# Side-chain substitutions in a nanobody against a cofactor biosynthesis protein

A protein surface made of exposed backbone, flexible charged side chains and scattered hydrophobic groups poses a mixed chemical problem. A binder must replace the hydrogen bonds that polar groups make with water while fitting closely against the nonpolar groups between them. The site considered here is such a surface, on the dinitrogenase iron-molybdenum cofactor biosynthesis protein from Synergistota.

Target sequence: MKIAIASEGQTLESPVAERFGRCPFFLIVEEEGTLLEAISNDATKASHGAGGMAVQTIAAHGVSALIAPRLGPNATMALKASGIRAFESSGQSCKEALEDFKKGSLKEIPLN

Starting nanobody (VHH): EVQLVESGGGLVQAGGSLRLSCVASGINLGIYLTAWYRQPPGNERDWVATIFGSYKSFADSVKGRFTVSRDNAKNTLYLQMNSLEPEDTATYYCWDNSRRIWGQGTLVTVSS

Backbone model:
């Protein structure tokens, strides 16, 4: 299983991003904690539709789950359509968020 | 009303096996992230295992000895515990992430 994390930086020590659609990077990780890729998020430069573009980017990498802060309605719709389940995190490192996800302690974000 | 009810705990000798059950009512476990936790006497509640869709994860201390599964027809989560050690002595709790609820717990005592 692959997991995407909305990130302020390119490593697992980076903070989870404050915003999903315009976060600088997505970290693609294996469930066990291996960082596979740090993807620059092209949606940071979009004038509109950033949430949908961001979801499209992570969906292309075959992720089943997203760790992110609060989501907007376009991101929510796109995640539901893509079958990607979302879990809320903020104020911690991506590594800490991943560990909390594995423990089932991150709150799942409703996609309706 | 949403409830989780654990059962199957008891006294077992070291090296033995035990299967715990968590029966859910008011929710469908097969859709949501669910987990097992345990609380050793006088200690904090520790994560044991998570099941999310077809994916499973385990604390390092139980990998290779414990397995997790669910029976969707019975709306029941299972924890199979093999090669039990005295350190596995704890009250075991079922956790449902979607409703953020615990069961009442079932006590496992492993004697040497």
């Amino acid at each position: 299983m692959k997991i995407a994390i909305a990130s302020e930086g390119q490593t697992l020590e980076s903070p989870v991003a404050e915003r999903f659609g315009r976060c600088p990077f997505f970290l693609i990780v294996e469930e066990e904690g291996t960082l596979l890729e740090a993807i620059s998020n092209d949606a940071t430069k979009a004038s509109h539709g950033a949430g949908g573009m961001a979801v499209q980017t992570i969906a292309a990498h075959g992720v089943s789950a997203l760790i992110a802060p609060r989501l907007g309605p376009n991101a929510t719709m796109a995640l539901k359509a893509s079958g990607i389940r979302a879990f809320e995190s903020s104020g911690q490192s991506c590594k800490e968020a991943l560990e909390d996800f594995k423990k089932g302690s991150l709150k799942e974000i409703p996609l309706n | 009303e949403v409830q989780l009810v654990e059962s199957g705990g008891g006294l077992v000798q070291a090296g033995g096996s035990l299967r715990l059950s968590c029966v859910a009512s008011g929710i469908n476990l097969g859709i949501y992230l669910t987990a097992w936790y345990r609380q050793p006497p006088g200690n904090e509640r520790d994560w044991v295992a998570t099941i999310f869709g077809s994916y499973k994860s385990f604390a390092d201390s139980v990998k290779g000895r414990f397995t997790v599964s669910r029976d969707n027809a019975k709306n029941t989560l299972y924890l199979q515990m093999n090669s039990l050690e005295p350190e596995d002595t704890a009250t075991y709790y079922c956790w449902d992430n979607s409703r953020r609820i615990w069961g009442q717990g079932t006590l496992v005592t492993v004697s040497s």

All structures and outcomes are computed rather than measured, and come from assessing the interface in predicted complexes. Numbering runs sequentially along each chain, without an antibody scheme. Each design is made from, and compared with, the best so far, called the working design. Substituted residues always belong to the binder.

## Leucine in place of Asn97

Asn97, in CDR3, hydrogen-bonds to the backbone of target Leu106. Leucine here is predicted to be very harmful, and the nanobody can no longer be placed reliably. Leucine is similar in size but lacks the amide, so the target backbone probably loses a polar partner.

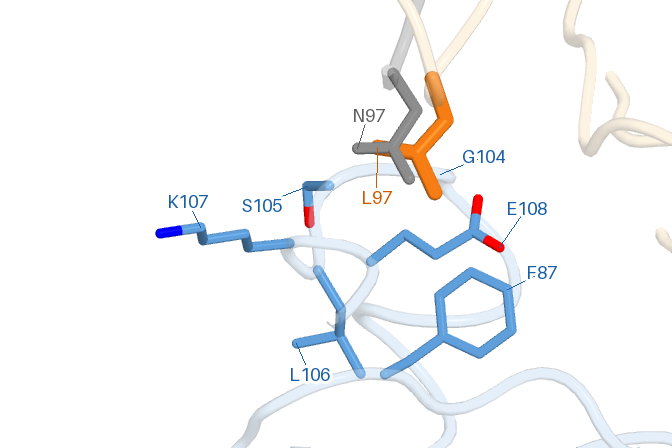
Leucine (orange) in place of Asn97 (gray), with target residues including Gly104, Ser105 and Leu106 in blue. Each close-up shows one of several predicted models, with close polar atoms joined by dashes; some don't hold up in repeat predictions, and the text doesn't count them.

## Leucine in place of Ile31, glutamate in place of Phe52

The backbone of Ile31, in CDR1, hydrogen-bonds to target Arg85, while Phe52, in CDR2, rests against target Met1, Arg85, Phe87 and Phe101. By the model, this design is far less likely to bind. No dependable arrangement emerges. Burying a carboxylate in a largely hydrophobic patch is a plausible cause, although the substitutions are not separated.

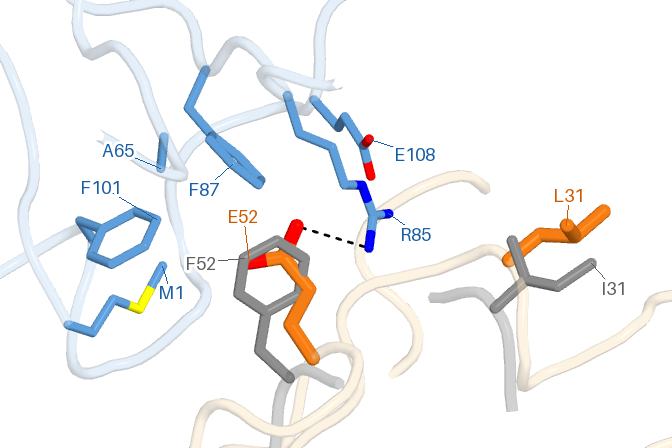
Leucine and glutamate in place of Ile31 and Phe52, with target Met1, Arg85, Phe87 and Phe101.

## Lysine in place of Ile31, aspartate in place of Leu33

Ile31 bonds through its backbone to target Arg85, and Leu33 lies against target Phe87 and Gly104. The doubly charged design is expected to be a much weaker binder. Lys31 finds no lasting partner, and Asp33 forms a salt bridge with target Arg85 but sits near target Glu108. Repulsion and lost packing may outweigh both that bridge and a new bond from binder Thr50 to the backbone of target Lys103.

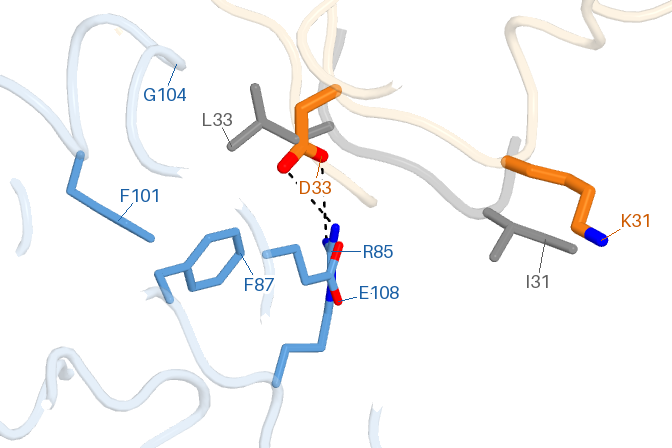
Lysine and aspartate in place of Ile31 and Leu33, with target Arg85, Phe87 and Glu108.

## Alanine in place of Tyr55, leucine in place of Asn97

Tyr55, in CDR2, covers target Met1, and Asn97 bonds to the backbone of target Leu106. Together the substitutions are predicted to be very harmful, leaving the complex poorly defined. Leu97 is already damaging alone, so little can be inferred about alanine.

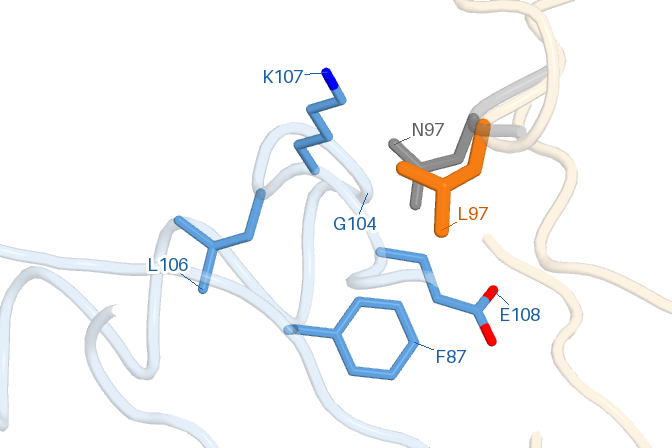
Leucine in place of Asn97, laid onto the working design's pose, with target Gly104 and Leu106.

## Isoleucine in place of Leu33, asparagine in place of Arg100

Leu33 touches target Phe87 and Gly104. Arg100, in CDR3, bonds to the backbone of target Ser105 and lies along Lys107. The model makes binding far less likely. Ile33 keeps leucine's partners, but Asn100 has no stable contact, and binder Tyr37 and Trp95 lose their bonds to the backbone of target Lys103 and Gly104. Asparagine may be too short, or β-branched isoleucine may shift its neighbours.

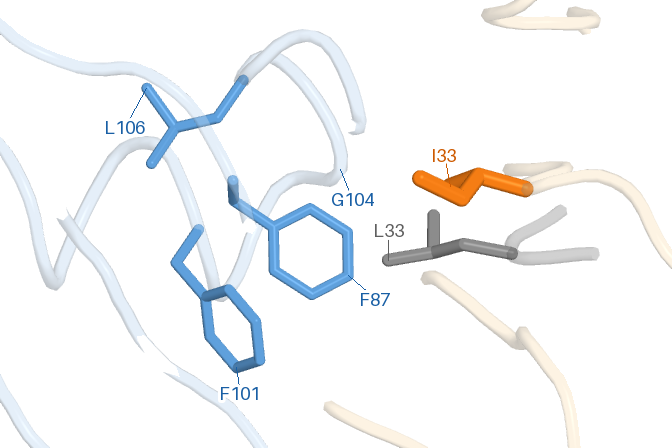
Isoleucine in place of Leu33, with target Phe87, Phe101 and Gly104.

## Aspartate in place of Ser57

Ser57, in CDR2, hydrogen-bonds to the backbone of target Lys102. With aspartate, the nanobody is expected to be a weaker binder. A salt bridge to the same lysine replaces the backbone bond, and pairing with so flexible a side chain may not repay the cost of desolvating a carboxylate.

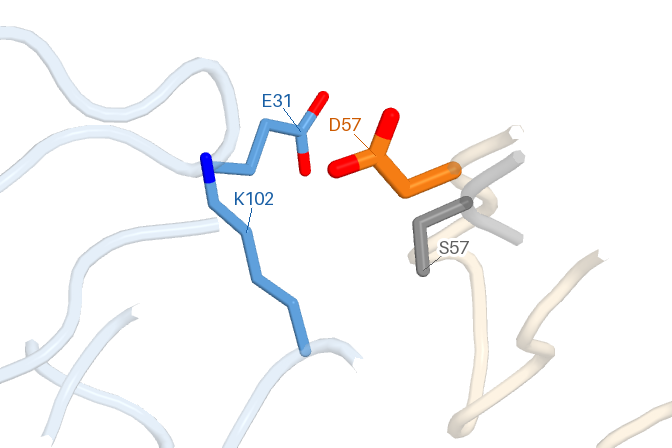
Aspartate in place of Ser57, with target Glu31 and Lys102.

## Isoleucine in place of Phe52, leucine in place of Tyr55

Both rings touch target Met1, and Phe52 also meets target Arg85, Phe87 and Phe101. Replacing them is predicted to be very harmful. Ile52 retains only Arg85 and Phe87, Leu55 contacts target Met1 and Glu31, and binder Ser57 loses its backbone bond to target Lys102. Isoleucine probably cannot span the patch as phenylalanine does.

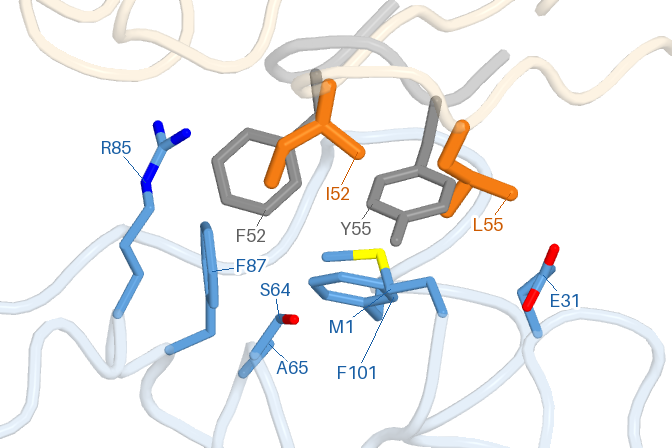
Isoleucine and leucine in place of Phe52 and Tyr55, with target Met1, Glu31, Phe87 and Phe101.

## Histidine in place of Lys56, isoleucine in place of Asn97

Lys56, in CDR2, has no consistent partner, whereas Asn97 bonds to the backbone of target Leu106. A much weaker binder is expected, and its position on the target is uncertain. As with leucine, the missing amide is the likely problem, though histidine may contribute.

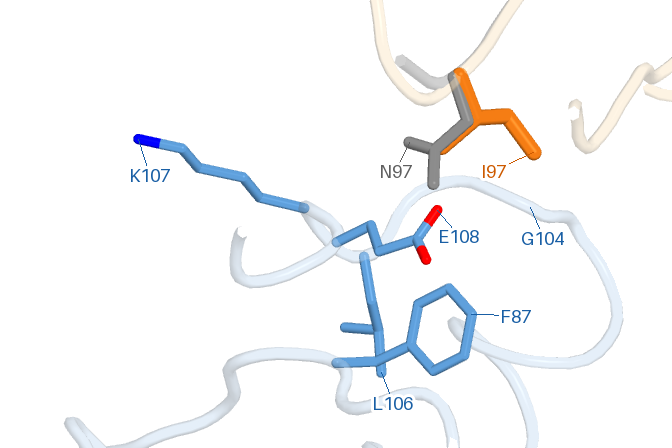
Isoleucine in place of Asn97, with target Phe87, Gly104 and Leu106.

## Glycine in place of Thr50, glutamine in place of Tyr55

Thr50, in CDR2, hydrogen-bonds to the backbone of target Lys102, and Tyr55 leans on target Met1. This design is far less likely to bind, by the model, and yields no trustworthy complex. Glycine removes a hydroxyl and glutamine offers less nonpolar surface, so either could be responsible.

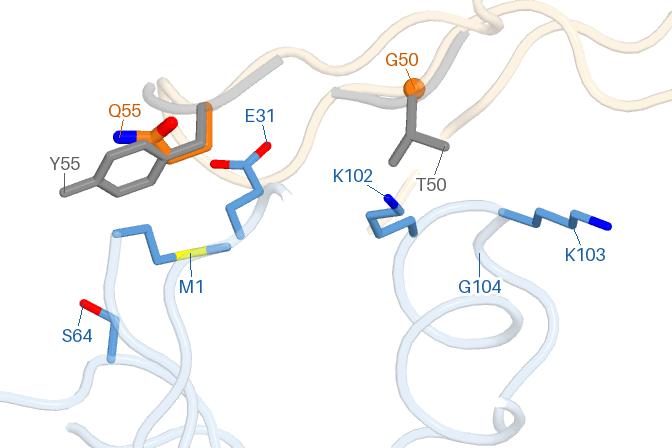
Glycine and glutamine in place of Thr50 and Tyr55, laid onto the working design's pose, with target Met1 and Lys102.

## Phenylalanine in place of Leu33, glycine in place of Arg100

Leu33 meets target Phe87 and Gly104, while Arg100 engages target Ser105 and Lys107. The pair is predicted to be very harmful. Without a reliable structure the cause is unclear: the ring may crowd the site, and glycine has none of arginine's reach.

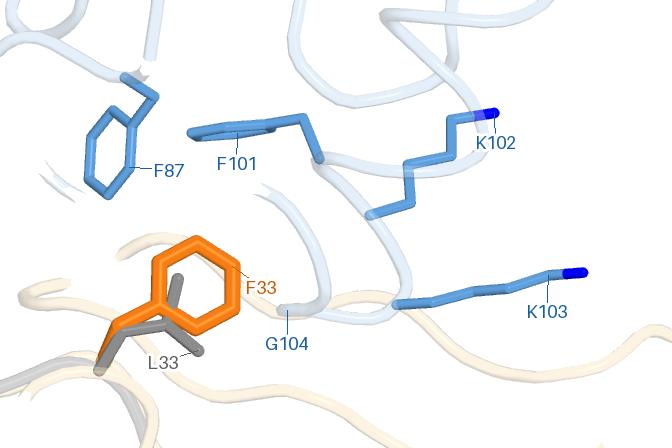
Phenylalanine in place of Leu33, with target Phe87, Phe101 and Gly104.

## Asparagine in place of Ile31, leucine in place of Tyr55

Ile31 makes its backbone bond to target Arg85, and Tyr55 sits against target Met1. This design is expected to be a stronger binder and becomes the working design. Asn31 only grazes Arg85, but binder Tyr32 now rests on that arginine. Leu55 reaches target Met1 and Glu31, while binder Ser57 loses its bond to target Lys102. Improved packing may explain the gain, though neither substitution is isolated. The presence of Leu55 here suggests that Ile52 was the liability in their earlier pairing.

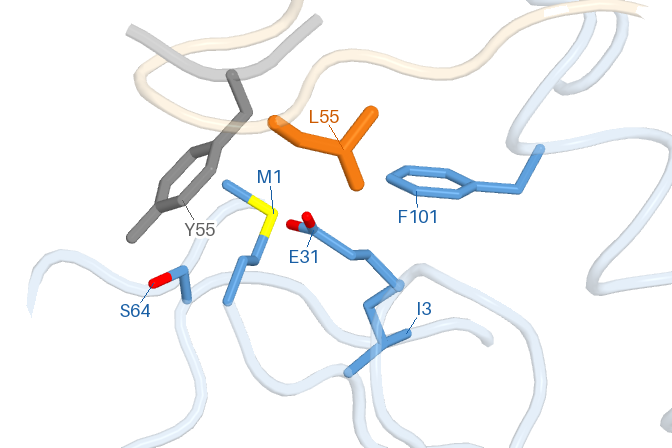
Leucine in place of Tyr55, with target Met1, Glu31 and Phe101.

## Serine in place of Thr50, glutamine in place of Asn97

Thr50 both touches target Lys102 and bonds to its backbone, and Asn97 bonds to that of target Leu106. These conservative substitutions are predicted to be very harmful. The bonds survive and Gln97 adds contact with target Phe87 and Gly104, but Ser50 loses the packing against Lys102. The contacts hardly explain so large an effect, though threonine's methyl group or the amide's exact reach may matter.

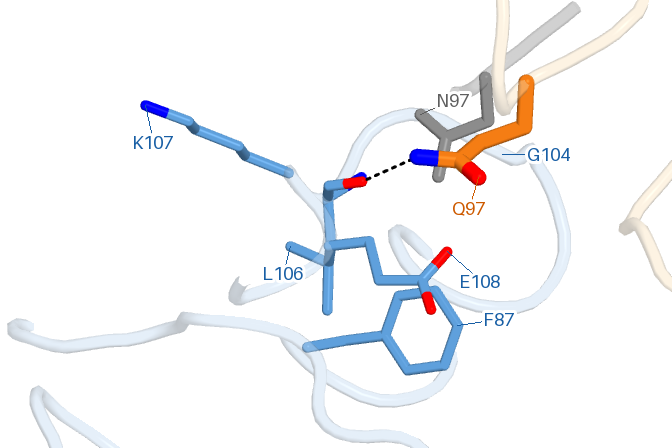
Glutamine in place of Asn97, with target Phe87, Gly104 and Leu106.

## Leucine in place of Gly53

Gly53, in CDR2, makes no persistent contact. Leucine is predicted to be helpful and is carried forward. It settles against target Met1, while binder Tyr32 draws back from target Arg85. Covering more of the methionine probably accounts for the gain.

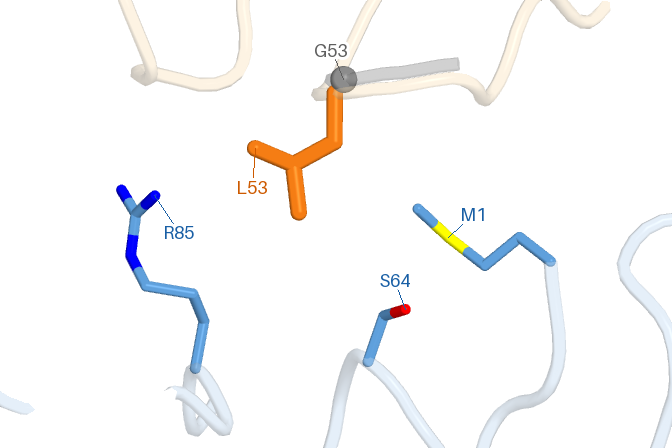
Leucine in place of Gly53, with target Met1, Ser64 and Arg85.

## Glutamate in place of Tyr32, aspartate in place of Thr50

Tyr32, in CDR1, only brushes target Arg85 and Glu108, whereas Thr50 holds target Lys102 by packing and a backbone bond. By the model, binding becomes far less likely, with no well-defined complex. Asp50 may face backbone carbonyls to which it cannot donate a hydrogen bond, and Glu32 may be repelled by Glu108.

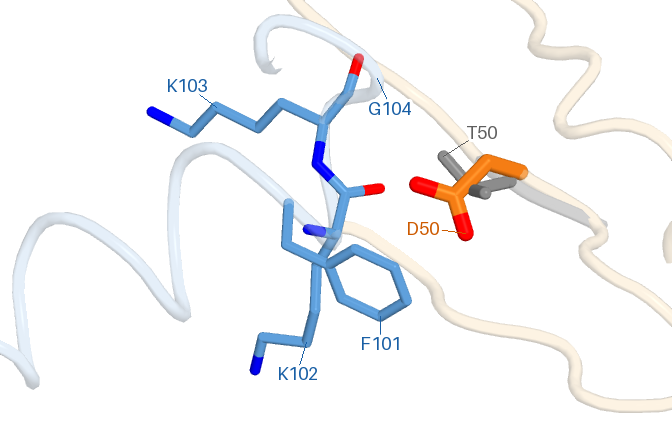
Aspartate in place of Thr50, laid onto the working design's pose, with target Lys102 and Lys103.

## Methionine in place of Leu55, alanine in place of Ser57

Leu55 now contacts target Met1, Glu31 and Phe101, and Ser57 scarcely reaches target Lys102. A stronger binder is expected, and both substitutions enter the working design. Met55 keeps leucine's partners and adds Lys102, against which Ala57 also rests. Together they may cover the hydrocarbon stretch of that lysine more fully.

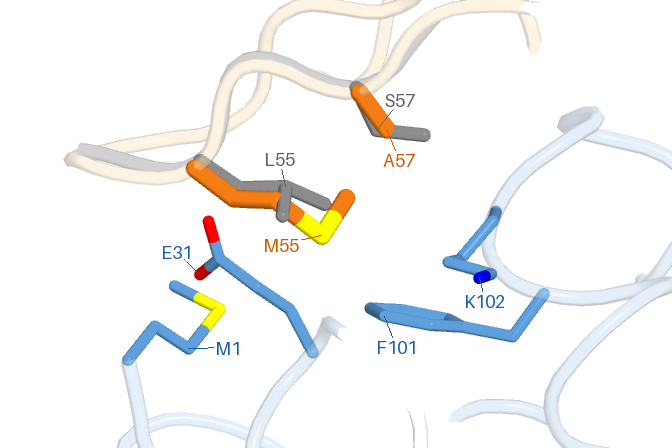
Methionine and alanine in place of Leu55 and Ser57, with target Met1, Glu31, Phe101 and Lys102.

## Glycine in place of Asn97, glutamate in place of Arg100

Asn97 touches target Gly104 and bonds to the backbone of Leu106, while Arg100 bonds to that of target Ser105. The substitutions are predicted to be very harmful, and the binding geometry is unresolved. Neither new residue has a side-chain donor, which probably leaves this target loop without partners.

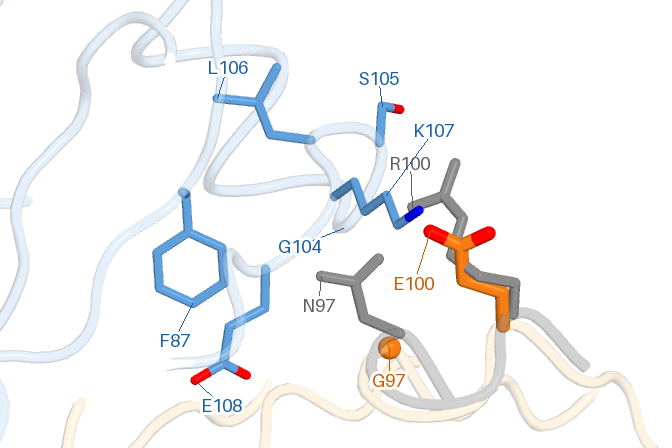
Glycine and glutamate in place of Asn97 and Arg100, laid onto the working design's pose, with target Ser105 and Leu106.

## Glutamine in place of Tyr32, tyrosine in place of Leu33

Tyr32 lightly touches target Arg85 and Glu108, and Leu33 now lies on target Phe101 and Gly104. The design is less likely to bind, by the model. Gln32 skims Arg85. Tyr33 keeps leucine's partners, bonds to their backbone and adds target Phe87, and binder Ser98 bonds to Glu108. However, binder Thr50 and Leu53 lose their packing against target Lys102 and Met1, suggesting that the larger ring displaces CDR2.

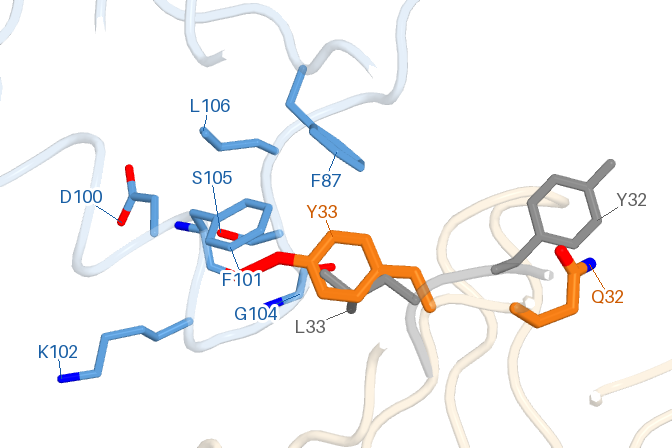
Glutamine and tyrosine in place of Tyr32 and Leu33, with target Phe87, Phe101 and Gly104.

## Tyrosine in place of Asn97

Asn97 fits against target Gly104 and bonds to the backbone of Leu106. With tyrosine, a much weaker binder is expected. No credible placement is found, and the ring is probably too bulky to put its hydroxyl where the amide sits.

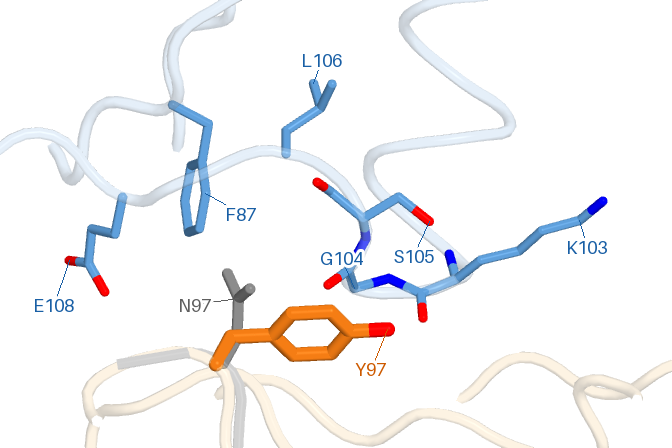
Tyrosine in place of Asn97, laid onto the working design's pose, with target Phe87, Gly104 and Leu106.

## What the target asks of a binder

The best design has asparagine in place of Ile31, leucine in place of Gly53, methionine in place of Tyr55 and alanine in place of Ser57. It is expected to be a much stronger binder than the starting nanobody, and its interface is predicted with confidence.

Final sequence: EVQLVESGGGLVQAGGSLRLSCVASGINLGNYLTAWYRQPPGNERDWVATIFLSMKAFADSVKGRFTVSRDNAKNTLYLQMNSLEPEDTATYYCWDNSRRIWGQGTLVTVSS

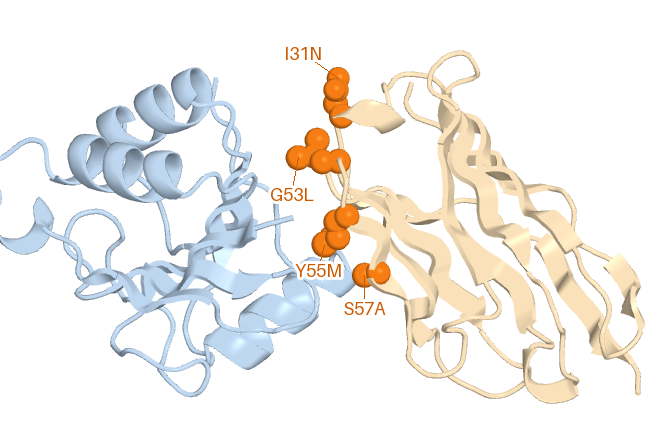
The final complex, with the target pale blue, the binder pale orange and side chains that differ from the start as orange spheres.

The predictions favor well-placed hydrogen-bond donors along the target backbone from Lys102 to Leu106, supplied in order by binder Thr50, Tyr37, Trp95, Arg100 and Asn97. The case is clearest for the short amide of Asn97, since Thr50 and Arg100 change only alongside other residues, and Tyr37 and Trp95 are untested.

They also favor nonpolar cover over target Met1, Phe87, Phe101 and the stem of Lys102. On the binder, this means an aromatic ring at 52, leucines at 33 and 53, and flexible Met55 paired with small Ala57, supported by framework Trp47 against target Lys102 and Lys103.

The predictions argue against replacing Asn97, enlarging Leu33 to a ring, or shortening Thr50, Phe52 or Arg100, although much of this evidence comes from paired substitutions. Despite the site's lysines and arginine, every design that adds an acidic residue fares worse in the model, even when a salt bridge forms.